A tryptophan at the very end of the chain marks this site on the Tox-ART-HYD1 domain-containing protein of Littorina saxatilis. The site also takes in a leucine-rich helix and a helix bearing two adjacent tyrosines. The binder is a nanobody (VHH). All structures and outcomes here come from evaluating the interfaces of computed models, and none is measured.

Target sequence: MTVSFFHYTSVSGLRQIISSGRINESSHGNNHAHFGEGTYGTSLSPDEGRGEIARNNWGKHGKYYIRNGKMAMAIEVKIPSDKVKRANHRGRDILVHEGPVKLSDYTYTEWTVPATDYSAYFSDSDDDGADLFDLLSIW

Starting nanobody: EVQLVESGGGLVQAGGSLRLSCAASGSISDPLLTGWYRQAPGKQRVVVASIFPNGDTIYSNSVKGRFTISRDNAKNTVYLQMNSLKPEDTAVYYCWLLGEDFKLYWGQGTQVTVSS

The predicted pose of the binder on its target:
Amino acid sequence: MTVSFFHYTSVSGLRQIISSGRINESSHGNNHAHFGEGTYGTSLSPDEGRGEIARNNWGKHGKYYIRNGKMAMAIEVKIPSDKVKRANHRGRDILVHEGPVKLSDYTYTEWTVPATDYSAYFSDSDDDGADLFDLLSIW
Amino acid sequence: EVQLVESGGGLVQAGGSLRLSCAASGSISDPLLTGWYRQAPGKQRVVVASIFPNGDTIYSNSVKGRFTISRDNAKNTVYLQMNSLKPEDTAVYYCWLLGEDFKLYWGQGTQVTVSS
């Protein structure tokens, strides 16, 4: 069985992924990857809307990622379910693939993520403080 | 390949100011995100400040109003202006950078010591 693994990124980020043929790991041998080394994604599809997805990926900091183009594009990769682990964190939808995701290994689809109103997903209180996990966890 | 070098740390009395710099060198276009974290002895790392390409900034509550992050793209340098320093700000300060290659780069750190 396969799962849809969505990786959200900028226009330039998707261009780099296609050019290199891979989605890179979030970290390389350091402890800053909260769920270990691997390539991070989500099962949330673009029809969930930019607000929902950005809140899932970066928590209270998600609106800054939207404003900086990190929700413009997505790549959907069909990955065997035994090669993807679901990480348990704060009720969020987080998928982890061991090693980089090589596009030659899987079927994939490129998406333009529709611009949607995300204001309801973030409040002024979300600007209070910084959370290292949310800031760097999925990208 | 990106290398980050922090500077500007030192010993300062409470109420004083310091300005940290983080110079990036190597194969850089514009960084996707830059920031600072700090780590005091025996404590976990905490985010201090971050700056996005469009100029948006995020601060931890403990430094908001006292610290200012800024960037000089011509010099590939990120700054942390630290005012009204407190002994609780004593830590090693590290800059970090998320490059266009989606790799996370770290500096070696600079010590800030705030005496009472």

Residues are numbered sequentially along each chain, without an antibody scheme. Every replacement is in the nanobody, and each variant is made from and compared with the working design, the best so far.

## Variant 1

What do Ser50Ile and Asn54Tyr do in CDR2?

The variant ranks far worse and has no reliable pose. Ser50 only grazes target Leu135, but Asn54 packs against target Asn68 and hydrogen-bonds to it. A bulky tyrosine probably cannot reproduce that close polar fit, though either replacement could be responsible.

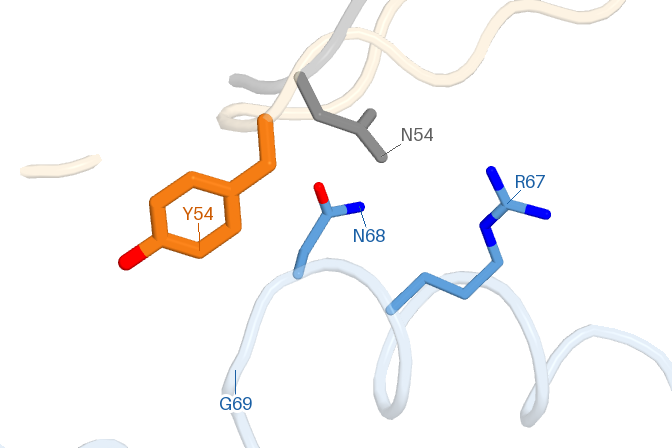
Asn54Tyr is shown near target Arg67 and Asn68, with the old side chain gray, the new one orange and target residues blue. Dashes in these pictures mark polar contacts in a single prediction; the discussion ignores those that don't recur across predictions.

## Variant 2

How does Leu32Asp fare with Ile58Tyr?

Predicted affinity falls steeply. Leu32 in CDR1 brushes target Lys70, while Ile58 in CDR2 sits against target His61, Tyr64 and Ala130. Tyrosine may be too large for that space, but the variant cannot be placed with confidence.

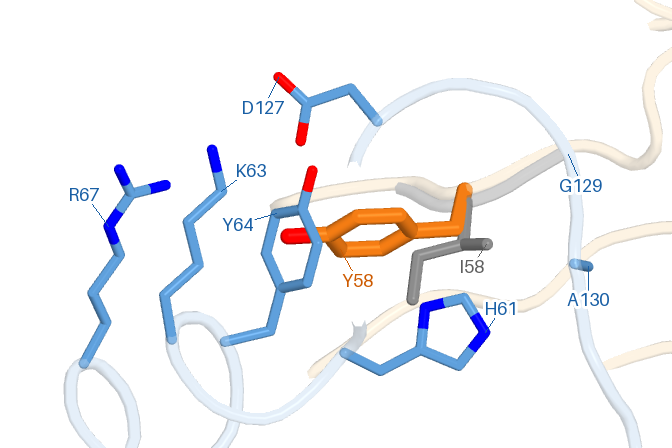
Ile58Tyr is laid onto the earlier pose, beside target His61, Tyr64 and Ala130.

## Variant 3

What follows from Leu33Phe and Phe52Leu?

The pair scores far below the working design, with no dependable pose. Leu33 in CDR1 rests on target Leu135, and Phe52 in CDR2 meets target Tyr64, Tyr65 and Asn68. Losing an aromatic partner for the tyrosines is one plausible cost, and crowding at 33 is another.

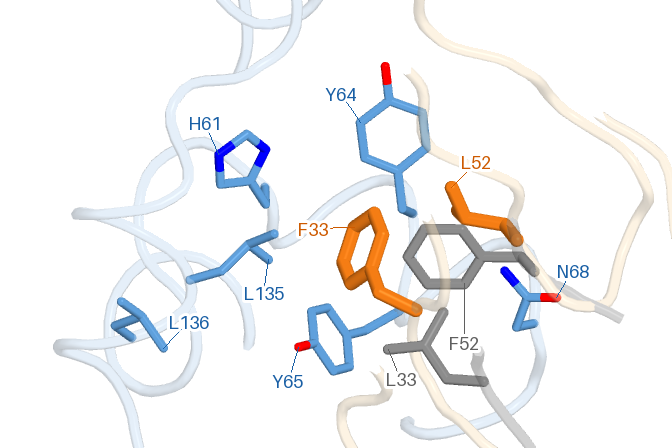
Leu33Phe and Phe52Leu appear with target Tyr64, Tyr65, Asn68 and Leu135.

## Variant 4

Are Ile58Met and Leu98His expected to help or hurt?

They are expected to hurt badly. Leu98 in CDR3 has no consistent target contact, whereas branched Ile58 may fit target His61, Tyr64 and Ala130 better than flexible methionine does. Histidine could also disturb CDR3, and the uncertain pose leaves both possibilities open.

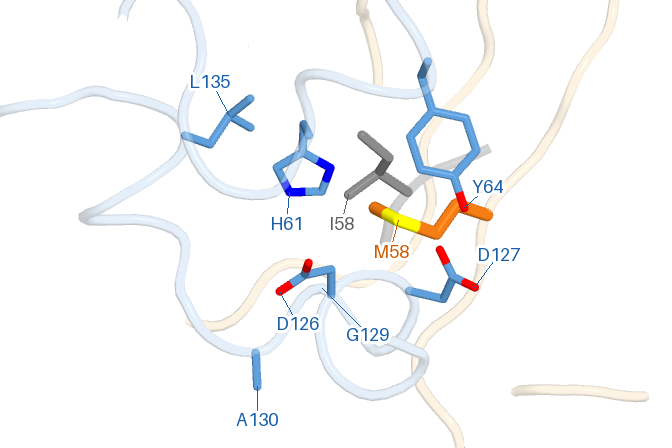
Ile58Met is drawn with target His61, Tyr64 and Ala130.

## Variant 5

Where does Pro53Gln with Asp56Gly rank?

It ranks far worse. Pro53 lightly touches target Asn68, while Asp56 lies against target Tyr64 and forms a salt bridge with Arg67. The replacements remove that charge and probably loosen CDR2, and no trustworthy pose emerges.

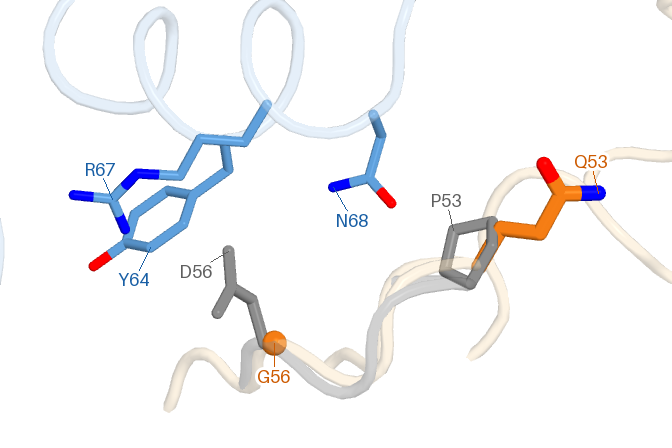
Pro53Gln and Asp56Gly are overlaid on the earlier pose, near target Tyr64, Arg67 and Asn68.

## Variant 6

What is the effect of Asp56Ser and Thr57Ser?

The predicted effect is strongly negative. Thr57 in CDR2 hardly reaches target Tyr64, so suspicion falls on position 56, where neutral serine cannot form a salt bridge with target Arg67. Without a settled pose, this remains an inference.

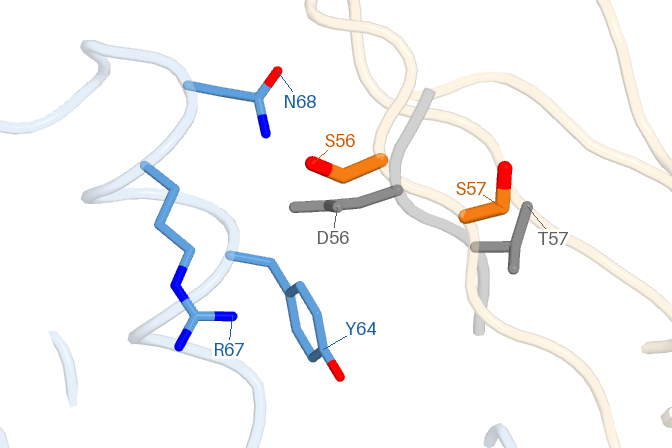
Asp56Ser and Thr57Ser are shown with target Tyr64, Arg67 and Asn68.

## Variant 7

How do Phe102Leu and Leu104Pro fare in CDR3?

Predicted affinity falls. Phe102 lies against target Trp139, the terminal tryptophan, and Leu104 skims target Leu136. The new contacts are unresolved, but leucine gives up aromatic packing and proline may distort the backbone.

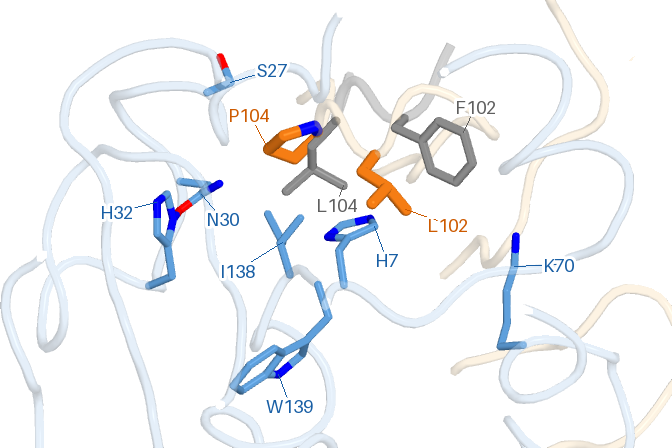
Phe102Leu and Leu104Pro appear with target Ser27, His32, Ile138 and Trp139.

## Variant 8

What comes of Phe52Tyr with Ile58Val?

This variant scores far below the working design and cannot be positioned reliably. Both original residues press on target Tyr64. Adding a hydroxyl and trimming a methyl group are small changes, which suggests a closely fitted patch.

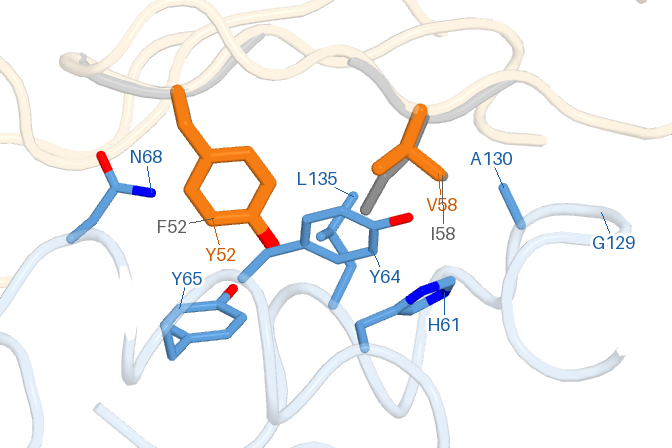
Phe52Tyr and Ile58Val are laid onto the earlier pose, with target His61, Tyr64, Tyr65 and Ala130.

## Variant 9

What if Phe52Tyr comes with Asp56Tyr?

The variant ranks far worse, and its placement is uncertain. Tyrosine at 56 has no charge to offer target Arg67, and two enlarged side chains may crowd target Tyr64, which both original residues touch.

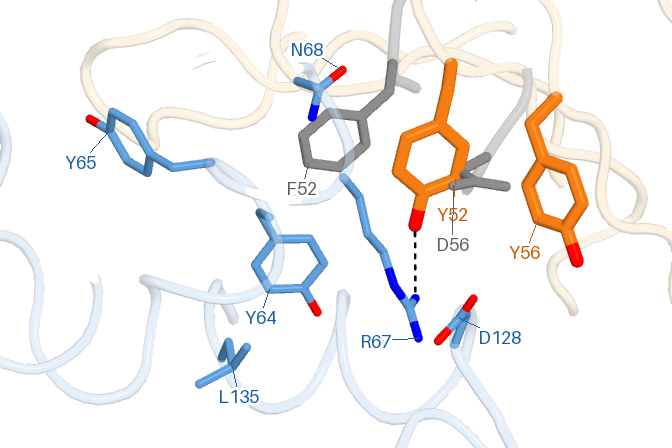
Phe52Tyr and Asp56Tyr are drawn with target Tyr64, Tyr65, Arg67 and Asn68.

## Variant 10

How does Thr57Trp fare with Phe102Thr?

It ranks better and becomes the working design. Trp57 makes no lasting target contact, where threonine grazes target Tyr64. Position 102 trades packing against target Trp139 for a hydrogen bond to the backbone of target Glu25 and a backbone-to-backbone bond with Ser27. A small polar residue may let CDR3 settle against this loop, although neither replacement is tested alone.

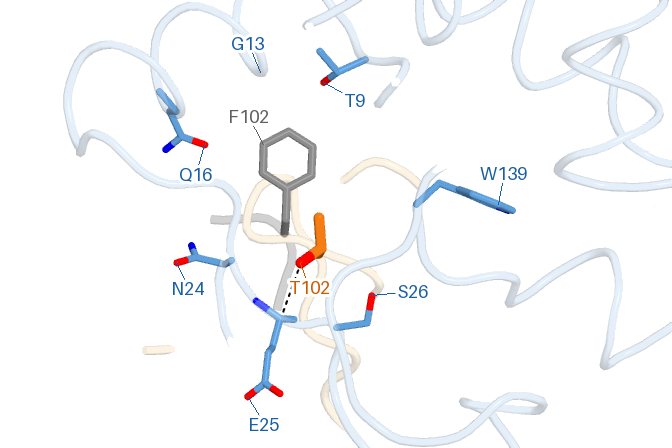
Phe102Thr is shown with target Asn24, Glu25, Ser26 and Trp139.

## Variant 11

What do Leu32Ile and Phe52Tyr do together?

Predicted affinity falls sharply, and no convincing pose remains. In the working design, Leu32 now rests against target Tyr65 and Lys70, and isoleucine may upset that fit. Tyr52 has also fared badly with three different partners, suggesting that its hydroxyl is poorly accommodated.

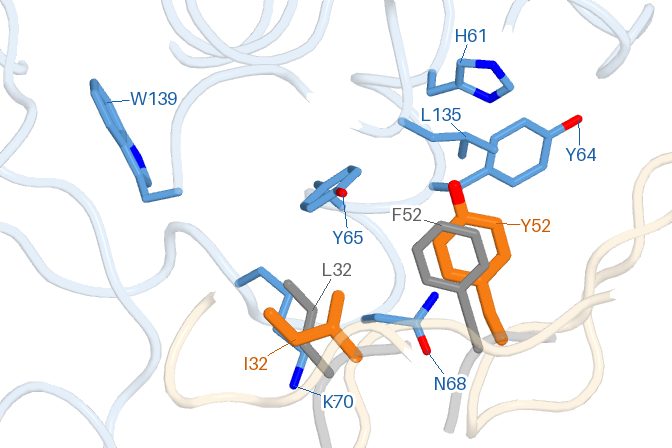
Phe52Tyr and Leu32Ile appear with target Tyr64, Tyr65, Asn68 and Lys70.

## Variant 12

Where does Phe52Trp with Lys103Ala score?

It scores below the working design. Trp52 keeps target Tyr64, Tyr65 and Asn68 as partners, while position 103 in CDR3 shifts a faint contact from target Ser27 to Glu25. Binder Trp106 gains target Leu136, but binder Ile58 loses target Ala130, and binder Asn61 and Thr102 lose hydrogen bonds to target Gly129 and Glu25, respectively. The larger ring may nudge the nanobody out of register.

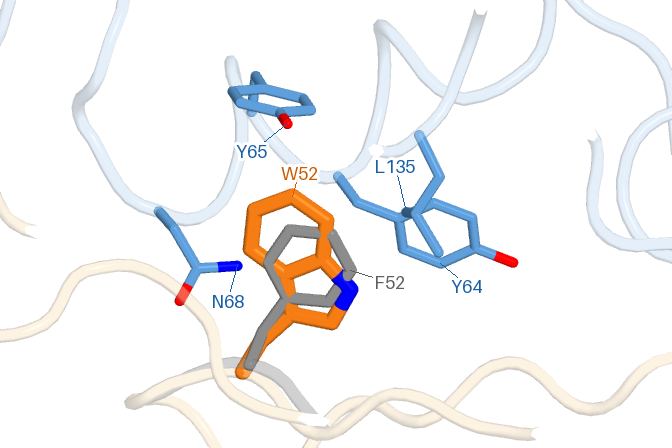
Phe52Trp is drawn with target Tyr64, Tyr65, Asn68 and Leu135.

## Variant 13

Are Phe52Met and Leu104Asp expected to help or hurt?

They are expected to hurt greatly. Methionine removes the ring facing the target's tyrosines, and aspartate puts a charge where Leu104 now packs against target Leu136. Both could spoil hydrophobic packing, but the model is too uncertain to show how.

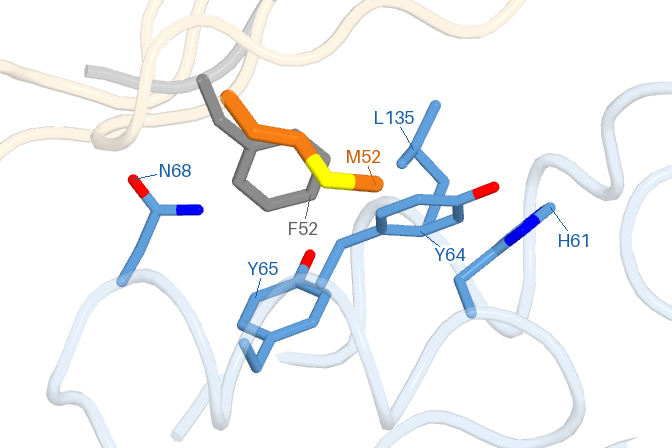
Phe52Met is overlaid on the earlier pose, near target Tyr64, Tyr65 and Asn68.

## Variant 14

What follows from Asp30Thr and Asp56Ser?

The predicted effect is negative. Position 30 in CDR1 has no stable target contact before or after. Ser56 still touches target Tyr64 but loses the salt bridge to Arg67. New hydrogen bonds from binder Glu100 to target Ser12 and Gly13 apparently do not compensate.

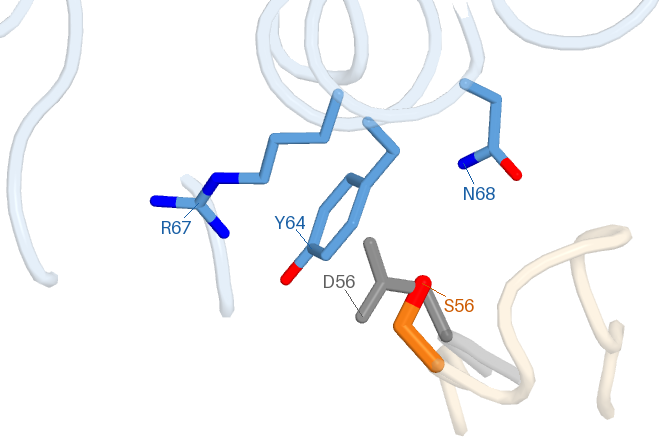
Asp56Ser is shown with target Tyr64, Arg67 and Asn68.

## Variant 15

How does Phe52Met fare with Glu100His?

It ranks far worse, with no well-defined pose. Glu100 in CDR3 only brushes target Ser12 and Gln16. Both Met52 variants lose heavily, which fits a need for a flat ring against target Tyr64 and Tyr65 without proving it.

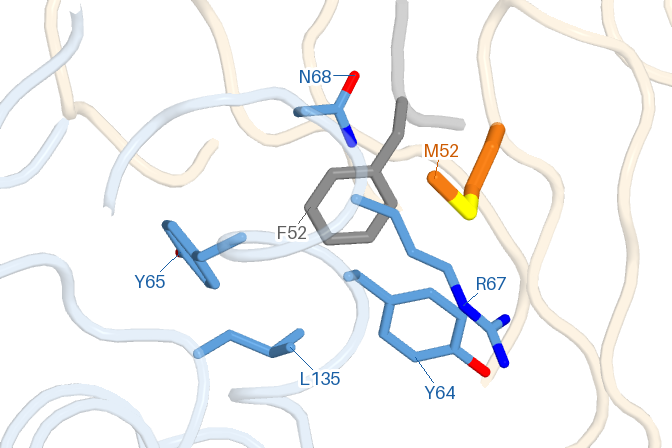
Phe52Met appears with target Tyr64, Tyr65, Arg67 and Asn68.

## Variant 16

What comes of Leu33Ile with Asp101Pro?

Predicted affinity rises, and both replacements are carried forward. Position 33 moves from target Leu135 to Tyr65 and Lys70. In CDR3, Asp101 scarcely meets target Asn24 and Glu25, whereas Pro101 lies against target Gly13, Gln16 and Ile17. Binder Glu100 gains a salt bridge with target Lys70 as binder Leu32 loses that lysine.

Proline's compact ring plausibly suits the helix surface left open by glycine, and it may stiffen the loop. Its share of the gain cannot be separated from that of Ile33.

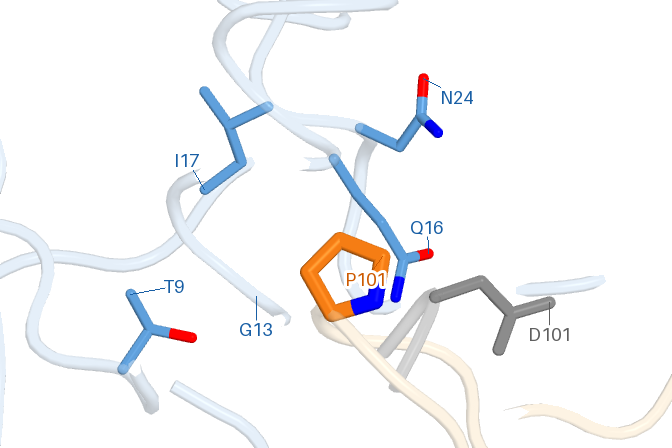
Asp101Pro is drawn with target Gly13, Gln16 and Ile17.

## Variant 17

What is the effect of Glu100Gly and Pro101Ile?

The variant scores far below the working design. Glu100 hydrogen-bonds to target Ser10 and pairs with Lys70, while glycine merely grazes the lysine. Ile101 keeps target Ile17 but loses Gly13 and Gln16. Binder Ile33 also loses target Lys70, although binder Thr102 gains a backbone bond with target Ser27. Lost contacts and a floppier loop probably both contribute.

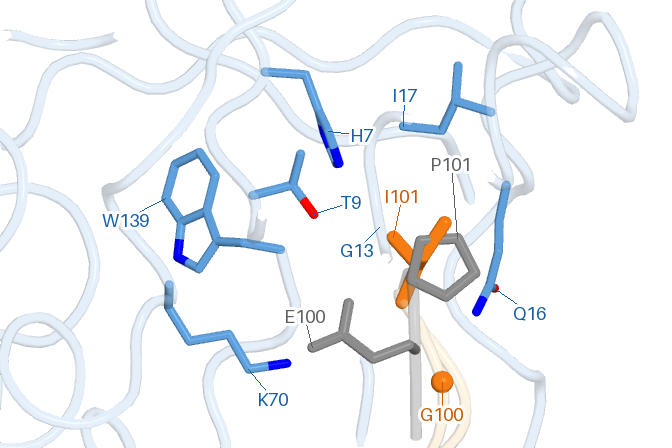
Pro101Ile and Glu100Gly are shown with target Gly13, Gln16, Ile17 and Lys70.

## Variant 18

Where does Leu32Phe with Thr102Asn rank?

It ranks better, and both replacements are kept. Neither residue at 32 holds a steady target contact. Asn102 retains the hydrogen bond that Thr102 now makes to the backbone of target Asn24, and it packs against target His7 instead of Trp139. The amide may suit this polar spot, but the contacts do not clearly explain the gain.

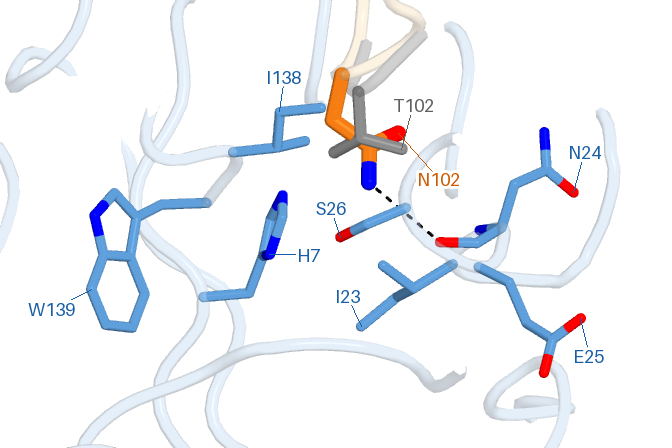
Thr102Asn appears with target His7, Asn24 and Trp139.

## What the predictions favor

Variant 18 is the best design overall, differing from the start by Leu32Phe, Leu33Ile, Thr57Trp, Asp101Pro and Phe102Asn. It ranks far better than the start, and its interface is predicted with moderate confidence.

Final nanobody: EVQLVESGGGLVQAGGSLRLSCAASGSISDPFITGWYRQAPGKQRVVVASIFPNGDWIYSNSVKGRFTISRDNAKNTVYLQMNSLKPEDTAVYYCWLLGEPNKLYWGQGTQVTVSS

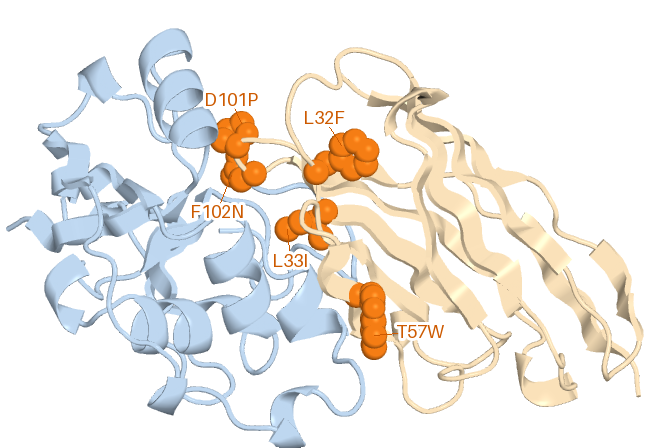
The final complex shows the target in pale blue, the nanobody in pale orange and side chains that differ from the start as orange spheres.

Against the target's tyrosine helix, the predictions favor the original CDR2 contacts: phenylalanine at 52, asparagine at 54 for target Asn68, aspartate at 56 for target Arg67, and isoleucine at 58. On the leucine-rich helix, hydrophobic binder residues Val47 and Trp96 cover target Leu135, though neither is varied.

In CDR3, the predictions favor an acid at 100 for target Lys70, proline at 101 against target Gly13 and Ile17, and a small polar residue at 102 that can bond to target backbone. Binder Ile33 adds packing against target Tyr65, while binder Phe32 and Trp57 have no evident contact role.

The predictions disfavor replacing Phe52, Asn54 or Ile58, removing the charge at 56, putting glycine at 100 with isoleucine at 101, and placing proline or aspartate at 104. Because every variant pairs two replacements, these cautions are firmest where losses recur with different partners, above all at binder positions 52, 56 and 58.